User: Which surface does this antibody Fv cover on its target, the DUF465 domain-containing protein from Roseobacteraceae?

Target: MKTKVLERVASVSARVNALKNRKSKLEGEIAAEEGRPAPDTLRLRHLKARKLLIRDQLARYEGVLRTLRPLAGHVAARQKGATG

Starting Fv: VH: EVQLVESGAEVKKPGASVKVSCKASGYTFTNPGIHWVRQAPGQRLEWMGWINPNSGGTKYSQKFQDRVTITRDTSASTAYMELSSLRSEDTAIYYCARGIEEDYSSSSSGLLAELEYWGQGTLVTVSS VL: QSALTQPASVSGSPGQSITISCTGTSSDVGGLLAVSWFQQHPGKAPKLMLYDVIARPSGVSSRFSGSKSGNTASLTISGLQAEDEADYYCSSDLFDNTVVFGGGTKLTVL

Computed backbone of the complex, before any changes:
């Protein structure tokens, strides 16, 4: 049970990082397309829709982390033993 | 060109183990994660597990976690799936699949199941 | 283990549009986070058609589009063609860092 909380924080954190990287790549693609002489408005709309979906996913995962991190800190303290 | 080539078909008896290989080519093997998915005749796709080829870290489906082991050999650009204690219900085609390259970032552990490239499938038949 | 719910079959005529649904089984999974869709012809490995709900891999026709509302994702195929006849599977990542597939939908082109 205690090890599962630490594993879950690690896996959810990795998902958050992966989604942030994907969002950053999408932001680069949007900026590149907007900088073209004749931007493709359909492609921009699609890229921006993908970015919004990732933003919603991030919000959900960050909410999960907000719940899990206090529990993980408690478990980690018990595994290290009390400094004292 | 990205390719995943699996080992040949296998016939096994109940209680045995099978180890299927998946040799990757056309990309840097240590990046995108390798997944294993099976499909029994006429049945749905079932996700079995995943490996991070760089770290060797794995995640397994709860259904298979007691019987499946996924490994890799980076020098051979090859992933392996071993399923033990075989039963007739394990008769299926076993696929390896690779995630989309943009998910291989150094902080990713293969969390997004965008299985872009698939092996040809390995038929494993379990019969007495 | 939770499974995603898909209709067992759908059918359409050439040139029509059809939609295949994919519904999460409970709020425990937090909805459909990263939905992918796969096409599978008989005897072949699945082919990725959509990921991240709406994104198309290179080489996939824009006739294939996706959407999501609440706990239901949808695959829409417009301008239906005979070669679209296949089985279609959705998948999603779960909060426990695992992957689940739907039960599959057989598309028949009449």
């Amino acid at each position: 049970m205690k090890t599962k909380v630490l594993e879950r924080v690690a896996s959810v954190s990795a998902r958050v990082n992966a989604l942030k990287n994907r969002k950053s790549k999408l932001e680069g693609e949007i900026a590149a397309e907007e900088g073209r002489p004749a931007p493709d408005t359909l492609r921009l709309r699609h890229l921006k829709a993908r970015k919004l979906l990732i933003r919603d996913q991030l919000a959900r995962y960050e909410g999960v982390l907000r719940t899990l991190r206090p529990l993980a800190g408690h478990v980690a303290a018990r595994q290290k033993g009390a400094t004292g | 060109e990205v390719q995943l080539v699996e080992s040949g078909a296998e016939v096994k008896k109940p209680g045995a183990s099978v180890k299927v290989s998946c040799k990757a080519s056309g990309y840097t093997f240590t990046n995108p994660g390798i997944h294993w998915v099976r499909q029994a005749p006429g049945q749905r796709l079932e996700w079995m597990g995943w490996i991070n080829p760089n770290s060797g870290g794995t995640k397994y489906s709860q259904k298979f976690q007691d019987r499946v082991t996924i490994t890799r050999d980076t020098s051979a650009s090859t992933a392996y799936m071993e399923l033990s204690s075989l039963r007739s219900e394990d008769t299926a085609i076993y696929y390896c699949a690779r995630g989309i390259e943009e998910d291989y970032s150094s902080s990713s552990s293969g969390l997004l199941a965008e299985l872009e490239y698939w092996g040809q499938g390995t038929l494993v038949t379990v019969s007495s | 283990q939770s499974a995603l719910t898909q209709p067992a079959s759908v059918s359409g005529s050439p040139g029509q549009s059809i939609t295949i649904s994919c519904t999460g089984t409970s709020s425990d999974v937090g909805g459909l986070l990263a939905v992918s869709w796969f096409q599978q012809h008989p005897g072949k490995a699945p082919k990725l058609m959509l990921y991240d709900v709406i994104a198309r891999p290179s080489g996939v026709s824009s006739r294939f589009s996706g959407s999501k509302s609440g706990n239901t994702a949808s695959l829409t195929i417009s301008g239906l063609q005979a070669e679209d006849e296949a089985d279609y599977y959705c998948s999603s990542d779960l909060f426990d860092n695992t992957v689940v597939f739907g039960g599959g939908t057989k598309l028949t082109v009449l």

Expert: It covers a helical face where arginines lie among leucines, alanines and other nonpolar residues. All structures and shifts in binding here are computed, with no measurement to confirm them. Numbering runs sequentially along each chain; residues marked heavy or light are the antibody's.

User: What does heavy L111Y/L112F with light D52Y do?

Expert: Predicted affinity is lower. In CDR-H3 of the parent sequence, the best design so far, heavy Leu111 hydrogen-bonds through its backbone to target Arg15, and heavy Leu112 rests against target Leu19. Light Asp52 forms a salt bridge with target Arg22. The variant cannot be placed reliably, so added bulk and lost charge are only possible causes.

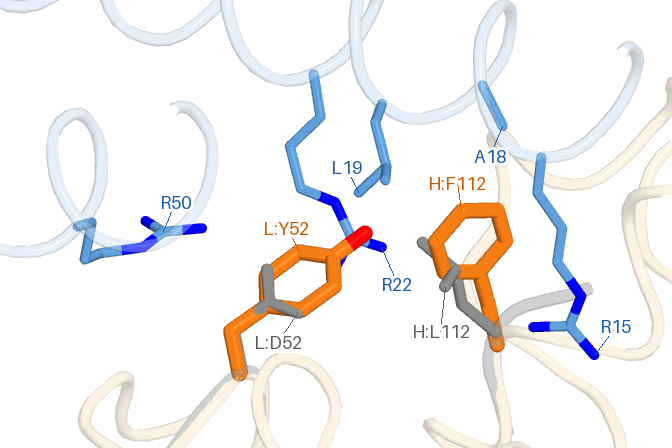
Light D52Y and heavy L112F are overlaid on the parent pose near target Leu19 and Arg22, with old side chains gray, new ones orange and target residues blue. In every panel, a dashed line is a polar contact in that particular model; a bond that most other predictions lack is treated as absent in the text.

User: And light L33G/I54K?

Expert: This is a poorer predicted binder, with no dependable pose. Light Leu33 in CDR-L1 normally lies against target Arg60 and Tyr61, and light Ile54 in CDR-L2 against target His46, Ala49, Arg50 and Leu53. Glycine removes a packing side chain, while lysine may be repelled by that basic patch.

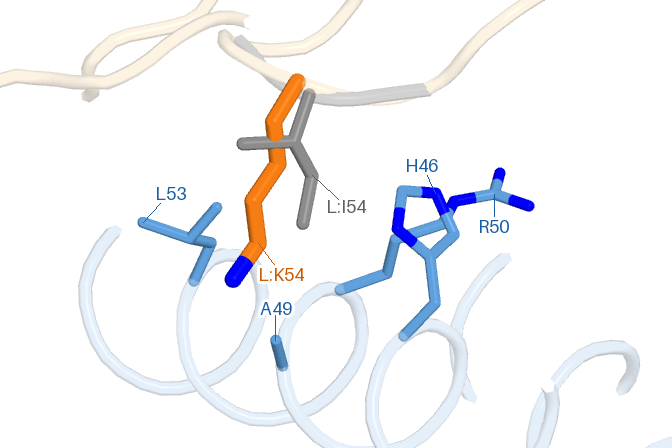
Light I54K is overlaid on the parent pose beside target His46, Ala49, Arg50 and Leu53.

User: How about light G30D/I54V?

Expert: Computed binding goes down. Light Gly30 has no persistent contact, and valine shortens the well-packed light Ile54. That could loosen the fit, but the variant's placement is uncertain and the new aspartate may also contribute.

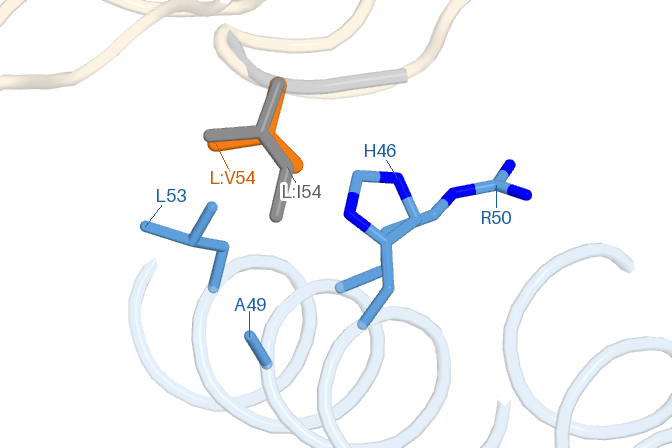
Light I54V is superimposed on the parent pose near target His46 and Leu53.

User: What follows from light L33E/A55Y?

Expert: The calculation disfavors it and settles on no clear pose. Glutamate puts charge where light Leu33 offers nonpolar packing, and tyrosine may crowd the spot where light Ala55 meets target Arg50.

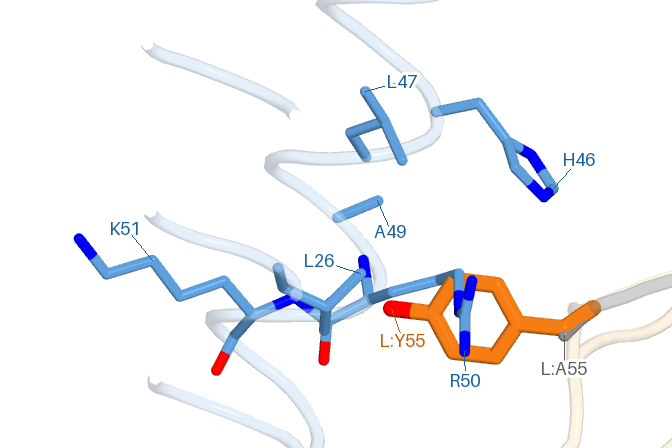
Light A55Y is overlaid on the parent pose near target His46, Leu47 and Arg50.

User: What about heavy E102D/S107G?

Expert: Predicted affinity increases greatly, and this becomes the parent sequence. Heavy Asp102 keeps the backbone hydrogen bond to target Lys25 without glutamate's packing, and heavy Gly107 gives up serine's faint touch on target Ala14 and Ala18.

Elsewhere, heavy Leu111 trades its bond to target Arg15 for packing against target Ala18 and Leu19. Light Asp28 gains a salt bridge to target Arg8, while light Asp52 stops packing against target Arg22. CDR-H3 may be settling more comfortably, though neither change can be credited alone.

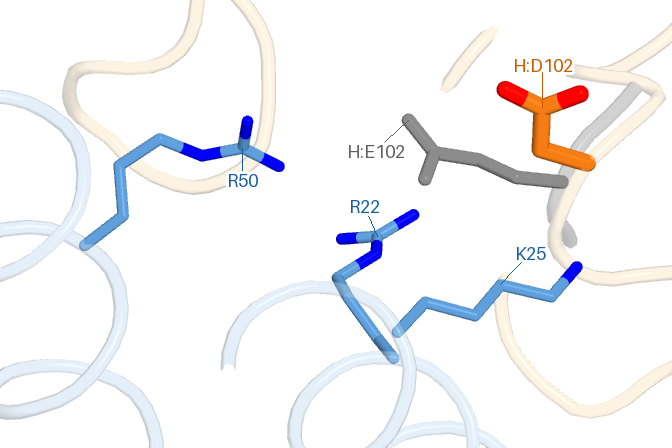
Heavy E102D is shown with target Arg22, Lys25 and Arg50.

User: How does heavy D103M/E114V fare?

Expert: It is a much poorer predicted binder. Heavy Asp103 and Glu114 both form salt bridges with target Arg22, which nonpolar replacements cannot do. That is a plausible cause, although no reliable pose supports it.

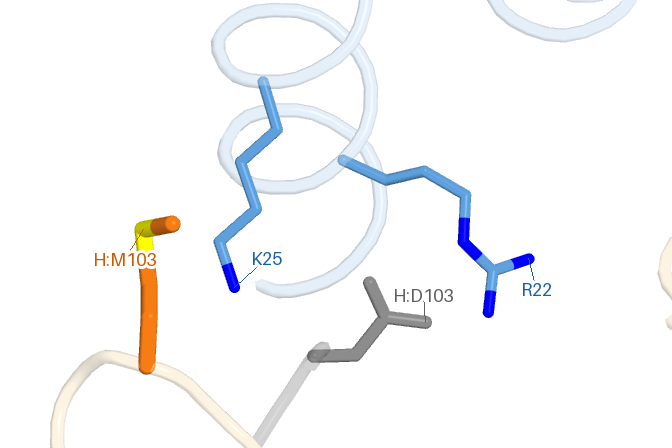
Heavy D103M is overlaid on the parent pose beside target Arg22 and Lys25.

User: And heavy D103L with light L94F/D96Y?

Expert: Predicted affinity decreases. Heavy Leu103 loses the salt bridge to target Arg22, and light Phe94 in CDR-L3 loses a backbone hydrogen bond to target Arg15. Light Tyr96 leans on target Arg8, whereas aspartate only grazes target Ser11. The pose shifts, bringing heavy Leu112 against target Arg15 but undoing the heavy Leu111 packing and light Asp28 bridge. The gains apparently fail to cover the losses.

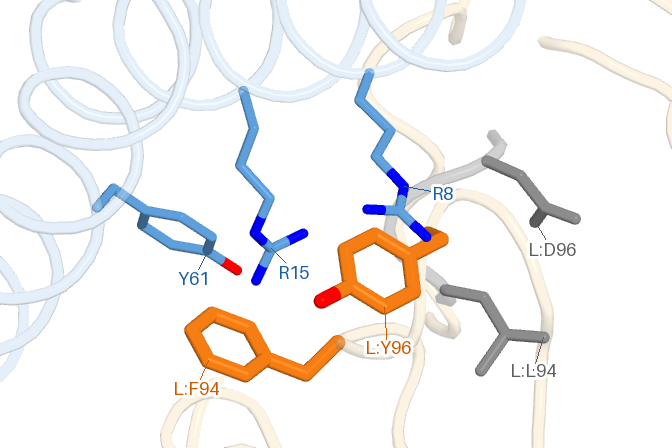
Light L94F/D96Y is shown with target Arg8, Arg15 and Tyr61.

User: What happens with heavy S105L and light R56K/L94V?

Expert: Computed binding goes down sharply. Heavy Leu105 gains contact with target Ala18, but light Lys56 loses a slight touch on target His46, and light Val94 lacks the bond to target Arg15. Heavy Leu111 also leaves target Leu19, and the light Asp28 bridge breaks. The cost may be shared among these losses.

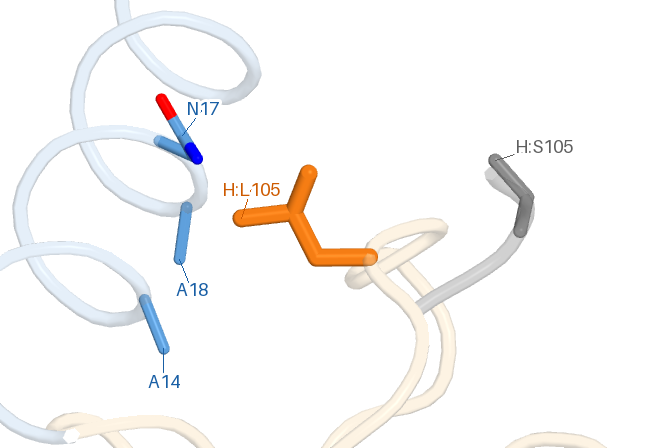
Heavy S105L appears near target Ala14, Asn17 and Ala18, with the parent overlaid on the new pose.

User: What does heavy L111F do alone?

Expert: Predicted affinity is much lower. Leucine sits against target Ala18 and Leu19, whereas phenylalanine finds no lasting contact. Light Asp52 regains packing on target Arg22, but light-chain polar links to target Arg8, Ser11 and Gln57 disappear, suggesting that the ring disturbs the wider fit.

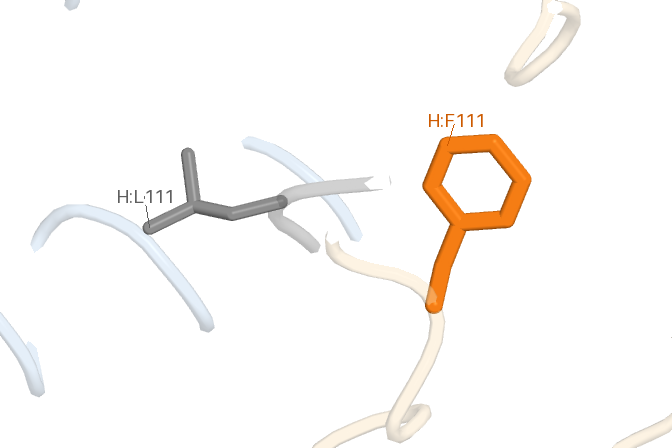
Heavy L111F appears with the parent overlaid on the new pose and no target residue close enough to draw.

User: And light L94N?

Expert: The calculation favors it, and it is carried forward. Asparagine keeps leucine's backbone hydrogen bond to target Arg15, so the contacts do not explain the gain.

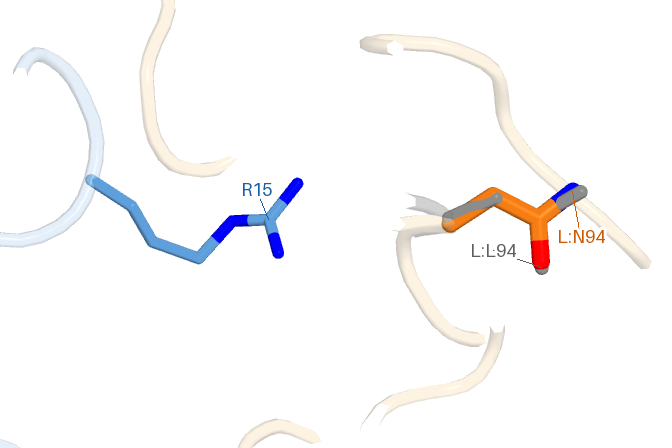
Light L94N is shown beside target Arg15.

User: How about light G31D/F95L/N97Y?

Expert: Predicted affinity is higher, and all three changes enter the parent sequence. Light Asp31, like the glycine, has no stable target partner. Light Leu95 retains packing on target Val12 but drops phenylalanine's contacts with target Arg8, Ser11, Tyr61 and Val64. Light Tyr97 keeps asparagine's hold on target Ser11, adds packing on target Glu7 and Ala10, and hydrogen-bonds to the backbone of target Ala10 and Ser11. Its large, polar side chain may suit this stretch of helix, but no variant isolates it.

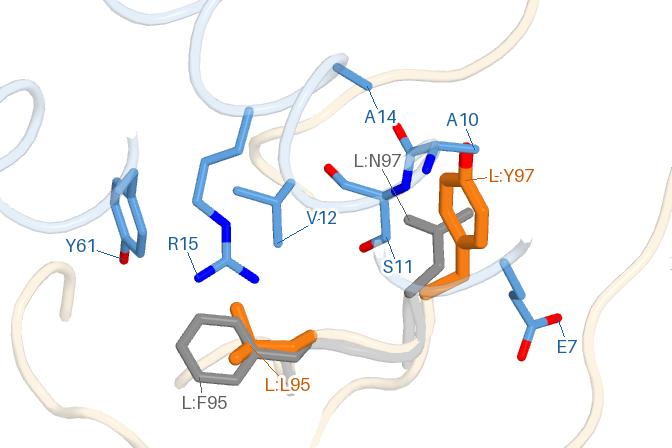
Light F95L/N97Y is shown with target Glu7, Ala10, Ser11 and Val12.

User: What does heavy A113G do?

Expert: Computed binding is essentially unchanged, so the parent sequence stays. Neither residue at this CDR-H3 position steadily engages the target.

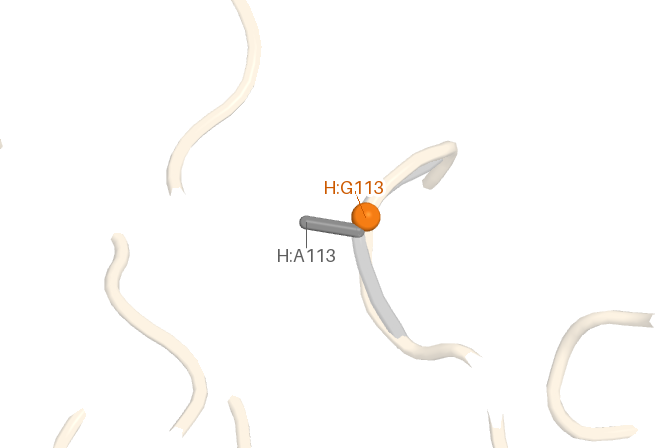
Heavy A113G is shown with no target residue within drawing distance.

User: And heavy L111F in this parent sequence?

Expert: Predicted affinity decreases. Here the ring touches target Arg15 and Arg22 as well as leucine's partners, Ala18 and Leu19, but heavy Gly110 loses its backbone hydrogen bond to target Arg15. Broader contact need not mean a better fit.

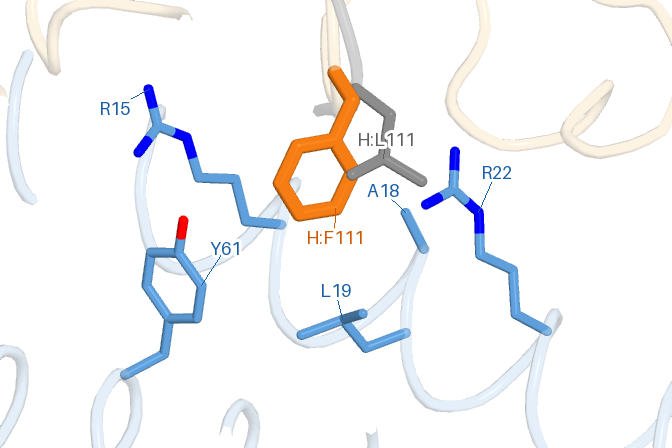
Heavy L111F is shown among target Arg15, Ala18, Leu19 and Arg22.

User: What about light D52Y alone?

Expert: It is strongly disfavored by the calculation. Light Asp52 in CDR-L2 pairs with target Arg22 and hydrogen-bonds to target Gln57. The variant has no trustworthy pose, but a bulky neutral ring probably cannot replace that compact acid.

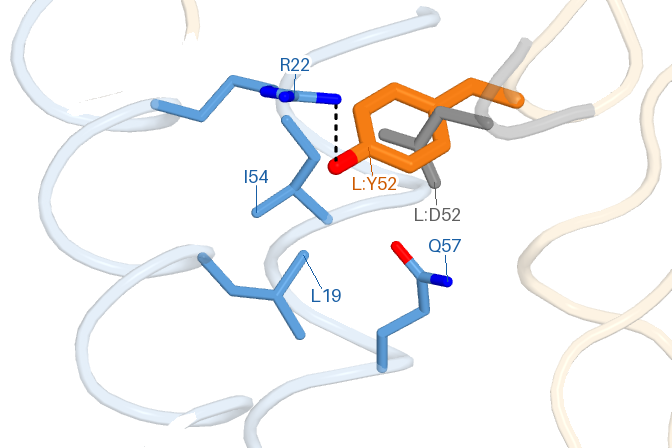
Light D52Y is shown with target Leu19, Arg22, Ile54 and Gln57.

User: How does heavy L111D fare?

Expert: Computed binding goes down steeply, and the placement is unresolved. Despite the nearby arginines, leucine's partners are the nonpolar target Ala18 and Leu19, which likely make poor neighbors for a charge.

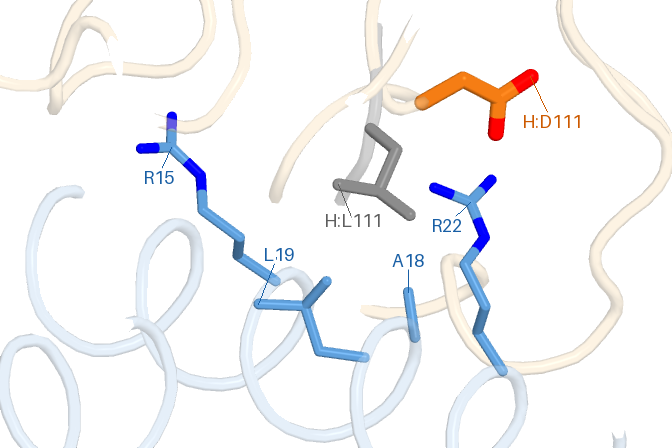
Heavy L111D is overlaid on the parent pose near target Ala18 and Leu19.

User: And heavy P32V/L111F?

Expert: This is a far poorer predicted binder. Heavy position 32 in CDR-H1 makes no steady contact with either residue in place. Heavy Phe111 adds target Arg15 to leucine's contacts, and light Leu95 gains a backbone bond to target Ser11, but light Tyr51 comes off target Arg22. The contacts do not readily explain so large a drop.

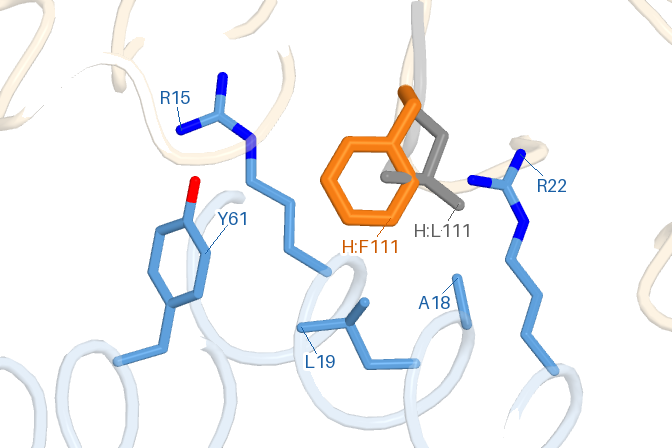
Heavy L111F is shown near target Arg15, Ala18, Leu19 and Arg22.

User: Which design comes out best overall?

Expert: The one carrying heavy E102D/S107G and light G31D/L94N/F95L/N97Y. Its predicted affinity is much higher than at the start, and its interface is modelled with confidence.

Final Fv: VH: EVQLVESGAEVKKPGASVKVSCKASGYTFTNPGIHWVRQAPGQRLEWMGWINPNSGGTKYSQKFQDRVTITRDTSASTAYMELSSLRSEDTAIYYCARGIEDDYSSGSSGLLAELEYWGQGTLVTVSS VL: QSALTQPASVSGSPGQSITISCTGTSSDVGDLLAVSWFQQHPGKAPKLMLYDVIARPSGVSSRFSGSKSGNTASLTISGLQAEDEADYYCSSDNLDYTVVFGGGTKLTVL

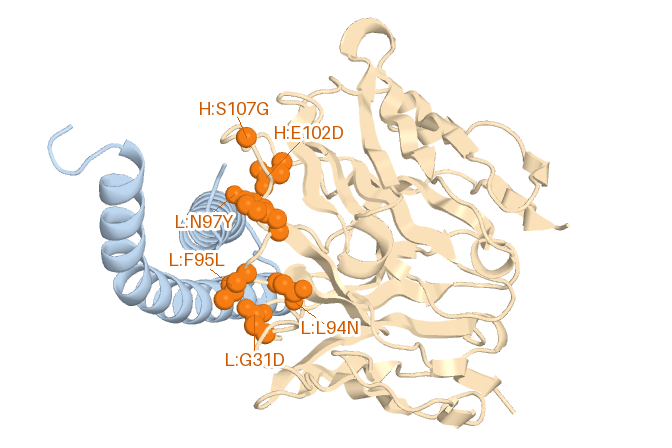
The final complex shows the target in pale blue and the binder in pale orange, with changed side chains as orange spheres.

User: What does this target want from a binder?

Expert: The predictions favor acids facing its arginines: heavy Glu114 and light Asp52 at target Arg22, and light Asp93 at target Arg15, which also bonds to the backbones of heavy Gly110 and light Asn94. Heavy Lys59 complements target Glu7.

They also favor aliphatic packing: heavy Leu111 on target Ala18 and Leu19, light Leu95 on target Val12, light Leu33 on target Arg60 and Tyr61, and light Val53, Ile54 and Ala55 along the target helix from His46 to Leu53. Tyrosines fit at light 51, against target Arg22, and light 97, beside target Ala10 and Ser11.

The calculations argue against phenylalanine or aspartate at heavy 111 and tyrosine at light 52. Less certainly, since the changes come in combination, they disfavor making heavy Asp103 and Glu114 nonpolar, and shrinking or charging light Leu33 and Ile54.